Our target was the addiction module toxin RelE from Thermodesulfobacteriota, or possibly one domain of it. The binding site centered on a largely hydrophobic strand and the loop after it.

Here is the target: MSQRQLKQSLEYKQKIREYAKNLSKRYRPEIAGVFIKDVGLAQKRISDNNEVGTSVPYIMLGQQVVLRELYFTSGAAKYCIVYDIFDDHLGLVTLWHGTGARAADDLVRLWKR

And here is the antibody Fv we started from: VH: QVQLVQSGAEVKKPGSSVKVSCKASGGTLSNSLISWVRQAPGQGLEWMGWILPGVGSTNYAQKFQGRVIITADESSNTAYMELNSLKSEDTAVYYCAKSPDLQPGFLIRIRIDGFDIWGQGTMVTVSS VL: DIVLTQTPLSLPVSLGDQASISCRSSQSLLHPDGNTYLHWYLQKPGQSPKLLIYKVSNRASGVPDRFSGSGSGTDFTLKISRVEAEDLGVYFCSQTTPTTVATFGAGTKLELK

Predicted starting complex, target first:
Amino acid sequence: MSQRQLKQSLEYKQKIREYAKNLSKRYRPEIAGVFIKDVGLAQKRISDNNEVGTSVPYIMLGQQVVLRELYFTSGAAKYCIVYDIFDDHLGLVTLWHGTGARAADDLVRLWKR
Amino acid sequence: QVQLVQSGAEVKKPGSSVKVSCKASGGTLSNSLISWVRQAPGQGLEWMGWILPGVGSTNYAQKFQGRVIITADESSNTAYMELNSLKSEDTAVYYCAKSPDLQPGFLIRIRIDGFDIWGQGTMVTVSS
Amino acid sequence: DIVLTQTPLSLPVSLGDQASISCRSSQSLLHPDGNTYLHWYLQKPGQSPKLLIYKVSNRASGVPDRFSGSGSGTDFTLKISRVEAEDLGVYFCSQTTPTTVATFGAGTKLELK
């Protein structure tokens, strides 16, 4: 049995870079490094148990879909990975900081199902 | 500020249907969940379902699944609730209610942060 | 199914009294996103409901600061520090956990002695 490969959307990658840059500017580069490590640990939790996230309804490209939300902490801040489970991969759709949800403009592989 | 104005009172026979309108002014409905909530005389509030008018997605309370149809017409900025197979127990005031706007875009998290704007209500009486 | 139980069902007061209304949930209303989706409404006679408090303790726009909400988990309270005539009516608590449906308590009638 092969594990599903993680695939990151452009939106997800941009959020990681944005948050790491902001942490480095506000504090120092080591804190951004801790954040990156914590993201990696959260991604491993998803890889190890694909259904670990809570199912939440979203509208994606005009269609109602159910995505998974996995919350994790880095420092004093709470983050959420939004992802979906496909036949052959896990799609990391976006990353939220705090309790806010944001619209994504990126192409998501959900509609290729 | 957005205001919601509903259609007038209706008297219906058992077994018939009713369709109540909810027109928004002072803003668009496109990015807001519009819910329908009813209140029987002297009773509490009962949520029936919502629509997201910009998308047309709906969700119905289990009790009303199969009897309620919620629609919207973006061109007239109006939401509608149709309740079929009416019974005397459906006698109530029917409200439309708006939640705060969701973030527009390709990915929208569906959530209800309360109902901050309500229509005036539409009395529907079901009697033989 | 989440059931909200309000107490008392009727609360006689004199103008100027402090009033306290309880809402108890059959399950925790803390969502994995860190929010607690518990709201309070006032319905004055012959009027539509009006939102007072959203997410436990946030006053809606235009709501006087004599209204306050508190609580966590399953137990929530609405307080009115000094009851005015315009505060009379029926108070409802409501929950939206999960975030895609809503339920209401049976109501508490605030009325003059």

Heavy-chain residues carry H:, light-chain residues L:, and target residues no prefix, with numbering sequential along each chain. Every structure and binding effect here was computed, and none was measured in a laboratory.

At the start, CDR-H3 lay along P57 to L61 and formed a salt bridge with E69. CDR-H2 touched I59 and G62, CDR-L1 reached Y71 and K78, and CDR-L3 met P57. Each candidate was made from, and compared with, the best design so far.

We began with H:P104D+H:I108L, which was predicted to be unfavorable. In CDR-H3, H:P104 had no lasting contact, while H:I108 rested against I59 and shared a backbone hydrogen bond with it. The candidate could not be placed reliably, and either mutation might have been responsible.

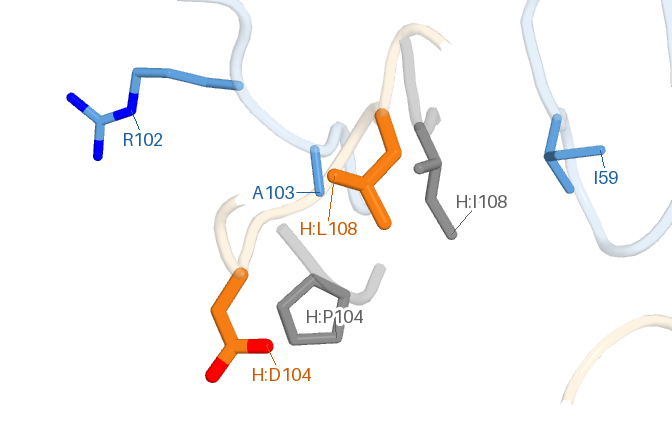
H:P104D+H:I108L laid onto the earlier pose near I59, R102 and A103, with old side chains gray, new ones orange and target residues blue. Only one of the repeated predictions is pictured each time, with dashes for its possible hydrogen bonds; the text goes by what most predictions agree on, which may be fewer bonds.

When H:L107G was made, predicted binding went down. This CDR-H3 leucine had nestled against Y58 and M60, and with glycine the binder's position became uncertain. Removing a hydrophobic side chain and loosening the backbone probably both hurt.

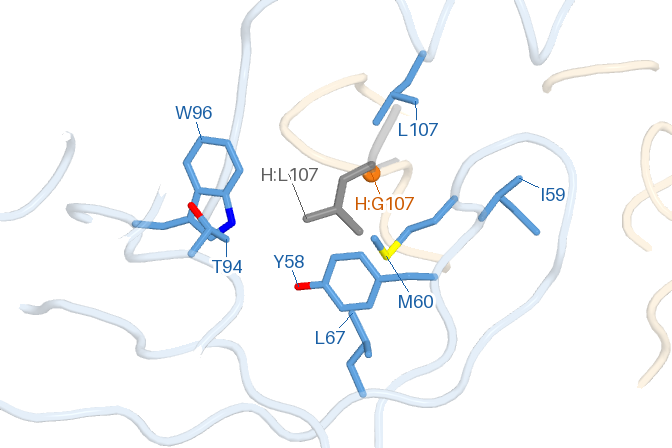
H:L107G with target residues including Y58, I59 and M60.

According to the structural model, H:G105P+L:P32G decreased binding. H:G105 had no regular partner, but L:P32 in CDR-L1 touched Y71 and hydrogen-bonded through its backbone to K78. No dependable arrangement emerged. Stiffening one loop or relaxing the other could have disturbed the fit.

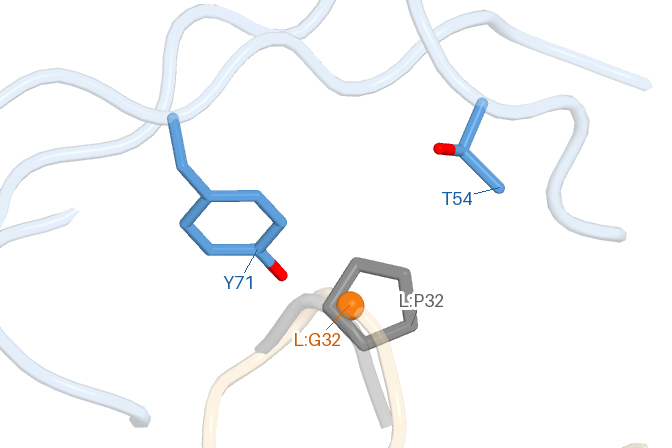
L:P32G laid onto the earlier pose beside T54 and Y71.

For H:I110Q, the prediction was unfavorable. The CDR-H3 isoleucine had covered P57, Y58 and I59, and the glutamine version found no convincing placement. A polar amide was probably a poor match for that greasy patch.

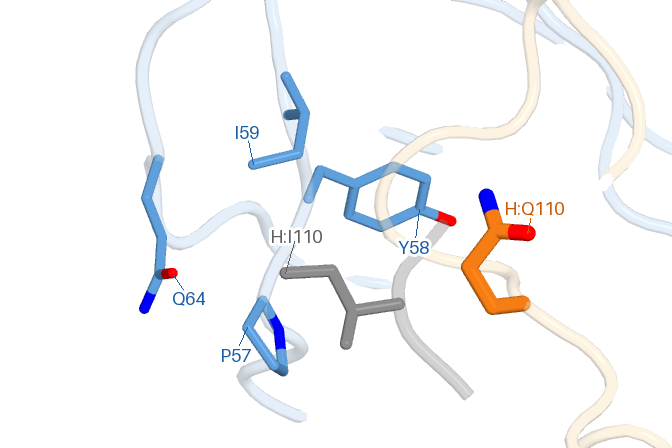
H:I110Q laid onto the earlier pose near P57, Y58, I59 and Q64.

With H:P104M, computed binding went up. Neither proline nor methionine kept a contact with the target, so contacts did not explain the gain. Releasing proline's constraint may have helped CDR-H3 settle, although aspartate here had not helped enough, if at all, alongside H:I108L. We carried H:P104M forward.

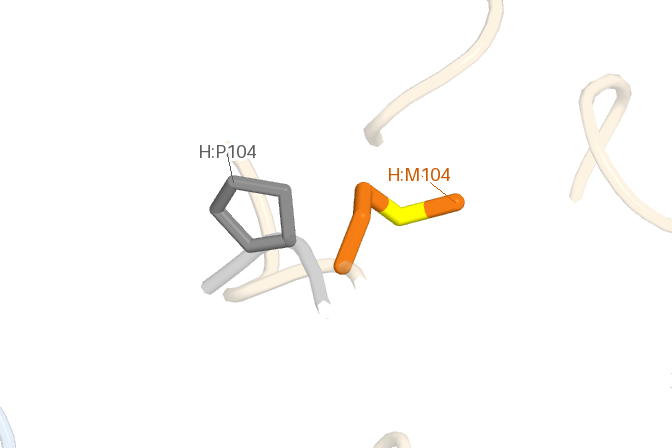
H:P104M, with no target residue close enough to be drawn.

The model had H:I108M+L:D33N weakening binding. Methionine kept the packing and backbone bond with I59, and asparagine in CDR-L1 still touched Y71. But the binder shifted: H:R109 gained V56, while H:V55 lost G62 and L:P32 lost its bond to K78. Those losses may have outweighed the gain.

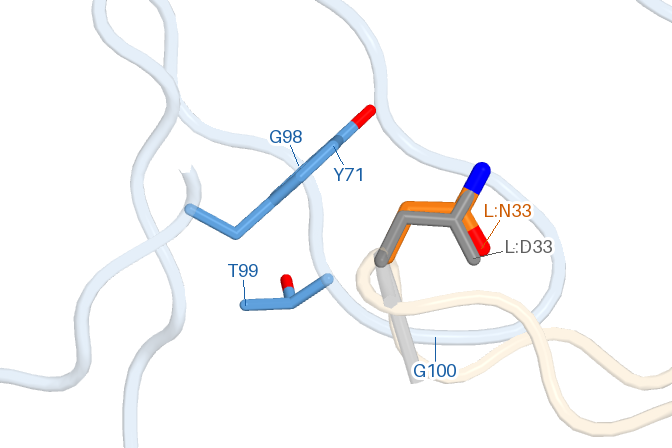
L:D33N near Y71, G98, T99 and G100.

H:I34V+H:F106W came out as favorable in the prediction. The CDR-H1 position stayed clear of the target before and after. In CDR-H3, phenylalanine had touched E11 and made a backbone hydrogen bond with L61. As the pose shifted, tryptophan kept both, reached M60 and V93, and hydrogen-bonded to E11. Its larger ring and indole NH plausibly suited this mixed surface, though it was never tested alone. Both mutations were kept.

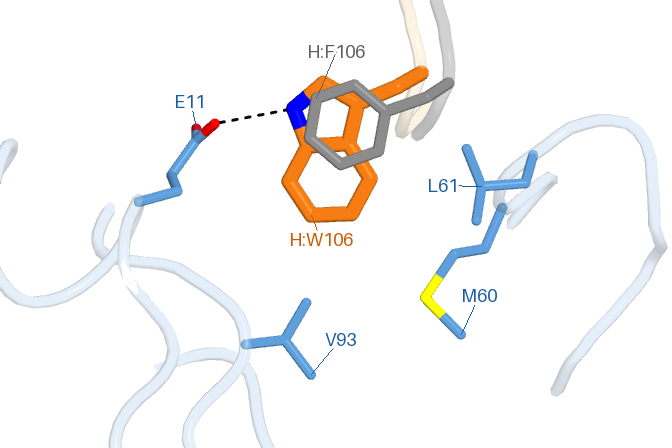
H:F106W with E11, M60, L61 and V93.

On making H:I110L+L:Y54G, expected binding stayed about the same. Leucine preserved the contacts with P57, Y58 and I59, including a backbone bond to P57, and added Q64. The framework position L:54 had no persistent contact either way. The binder moved, bringing L:T100 onto P57 but separating H:S57 from I59 and H:T58 from Q64. Unlike glutamine, another hydrophobic residue seemed tolerable at H:110, but the best design so far stood.

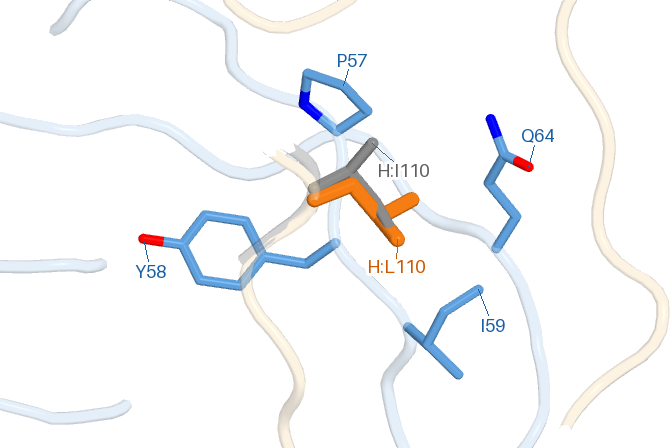
H:I110L with P57, Y58, I59 and Q64.

In the structural model, H:Q103P+L:H31I increased binding. The CDR-H3 position held no contact as glutamine or proline. In CDR-L1, histidine had grazed T54, V56 and E69, and isoleucine gave up those contacts as the pose adjusted. The contacts offered no clear explanation, though proline may have steadied the loop. This pair joined the best design so far.

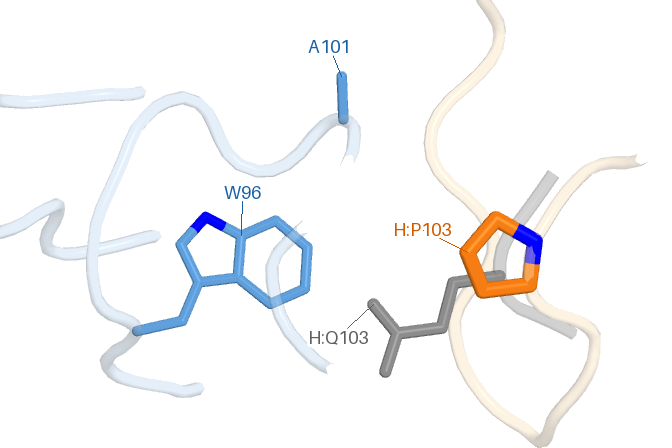
H:Q103P near W96 and A101.

The forecast for H:D113G+L:T99L was strongly unfavorable. H:113 in CDR-H3 had no stable contact in either form. In CDR-L3, threonine had brushed T54, S55 and V56, whereas leucine brushed only V56. The binder shifted, bringing H:I110 to Q64 and L:T100 to P57. H:S57 traded its packing with I59 and Q64 for a hydrogen bond to Q64, and H:T58 lost its bond there. Altered loop shapes may have unsettled CDR-H2.

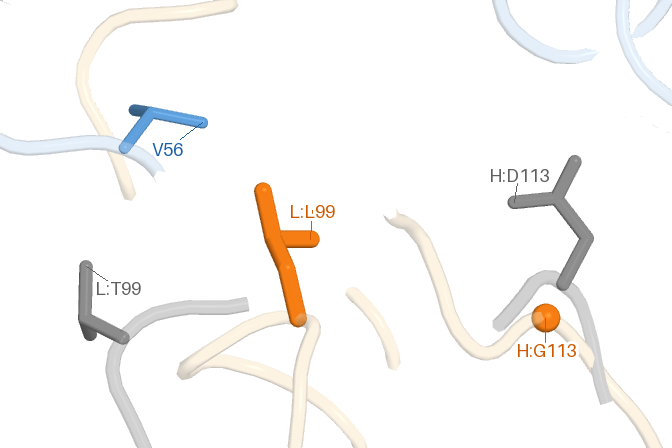
L:T99L+H:D113G near V56, with the old binder laid onto the new pose.

Once H:L107E+L:T99V was introduced, predicted binding fell sharply. The binder took a different pose, with glutamate leaving leucine's place on Y58 and M60 to lie against S9 and L10 and bond to the L10 backbone. Valine lost threonine's faint contacts with T54 to V56. Together with the glycine result, this suggested that H:107 needed a hydrophobic side chain, though L:T99V may also have contributed.

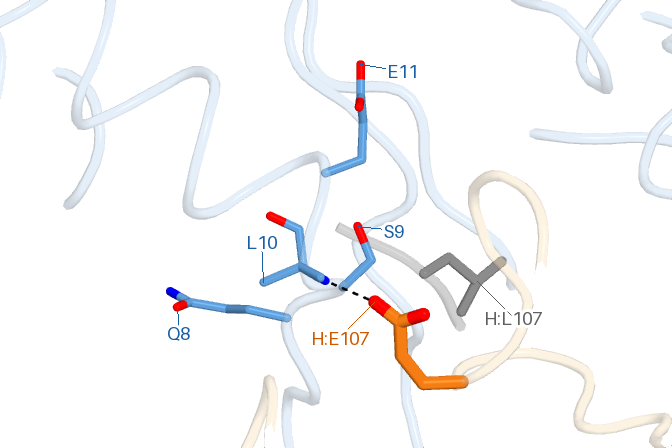
H:L107E near Q8, S9, L10 and E11, with the old binder laid onto the new pose.

By the model's account, H:W50Q greatly decreased binding. This CDR-H2 tryptophan had only skimmed Q64. Glutamine lost that contact, and H:S57 came away from I59. So large an effect suggested that the ring supported the surrounding loops.

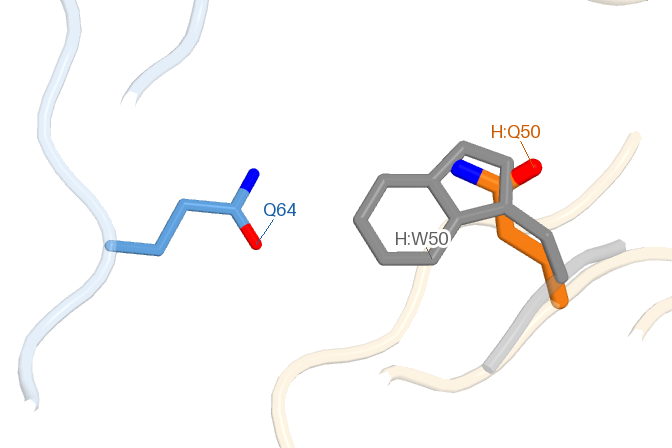
H:W50Q beside Q64.

H:L52F+H:R109K was computed to be highly unfavorable. In CDR-H2, phenylalanine pressed against I59, which leucine had by then only grazed, while H:S57 lost I59. In CDR-H3, lysine retained V56, Y58 and the salt bridge with E69, but lost arginine's contact with W96. Either crowding by phenylalanine or the loss of arginine's broad, flat tip could have mattered.

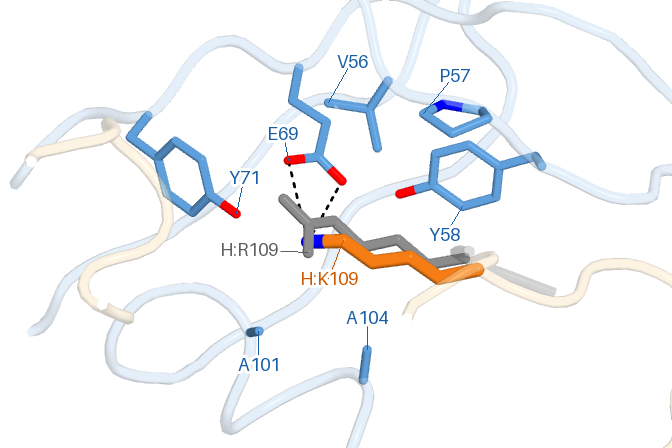
H:R109K with target residues including V56, Y58, E69 and Y71.

With H:R111L+L:P98E in place, modelled binding dropped steeply. H:R111 in CDR-H3 had hydrogen-bonded to the A101 backbone, despite the like charge of R102 nearby. L:P98 in CDR-L3 had lightly touched V56 and P57. The candidate had no trustworthy placement, perhaps because leucine could not supply that bond or because glutamate put charge beside nonpolar residues.

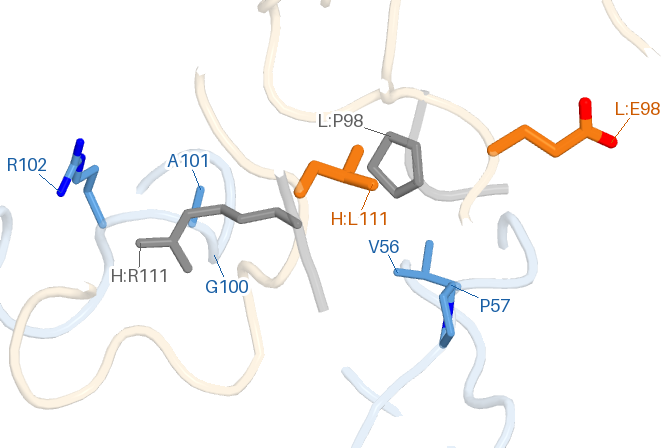
H:R111L+L:P98E laid onto the earlier pose near V56, P57, A101 and R102.

According to the model, H:I108T+L:P32I greatly reduced binding. H:I108 had made its backbone bond with I59, and L:P32 had touched T54 and Y71 while bonding to K78. The resulting complex was too uncertain to read. Every candidate altering either position had fared worse, but always with a second mutation present.

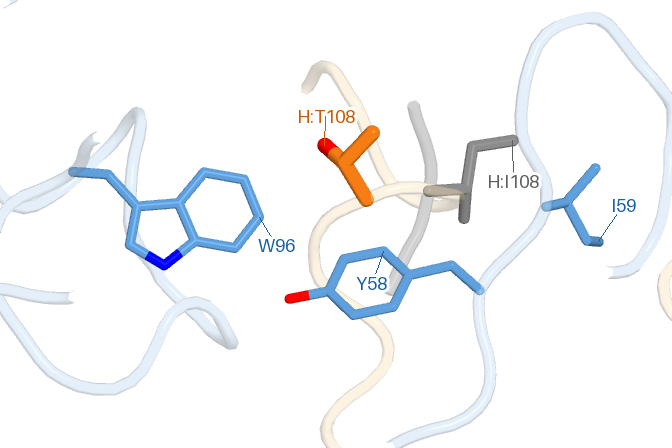
H:I108T laid onto the earlier pose near Y58, I59 and W96.

The best design overall carried H:I34V+H:Q103P+H:P104M+H:F106W+L:H31I. It was predicted to bind far better than the start, with a confidently modelled interface.

Here is its sequence: VH: QVQLVQSGAEVKKPGSSVKVSCKASGGTLSNSLVSWVRQAPGQGLEWMGWILPGVGSTNYAQKFQGRVIITADESSNTAYMELNSLKSEDTAVYYCAKSPDLPMGWLIRIRIDGFDIWGQGTMVTVSS VL: DIVLTQTPLSLPVSLGDQASISCRSSQSLLIPDGNTYLHWYLQKPGQSPKLLIYKVSNRASGVPDRFSGSGSGTDFTLKISRVEAEDLGVYFCSQTTPTTVATFGAGTKLELK

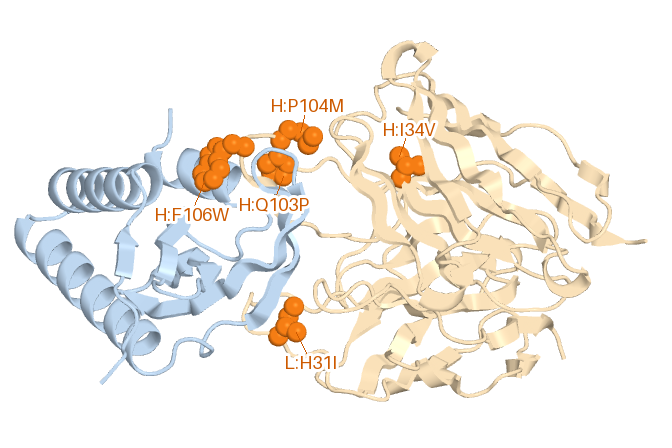
The whole final complex, with the target pale blue, the binder pale orange and side chains that differ from the start as orange spheres.

So what did this target want? The predictions favored a CDR-H3 running along its strand, with backbone hydrogen bonds from H:106, H:108 and H:110 to L61, I59 and P57. They favored a large aromatic at H:106 against E11, M60 and V93, although tryptophan's hydrogen bond to E11 did not persist in the final model. Leucine suited H:107 over Y58 and M60, and isoleucine, or perhaps leucine, suited H:110. With less certainty, they favored keeping H:I108, the arginines at H:109 for E69 and W96 and at H:111 for A101, and L:P32 and L:D33 beside Y71.

Behind the interface, the predictions favored H:W50 and H:M104, along with an undisturbed CDR-H2 against I59, G62 and Q64. They argued against glycine or charge at H:107, a polar side chain at H:110, and assuming that a residue with little target contact was free to change.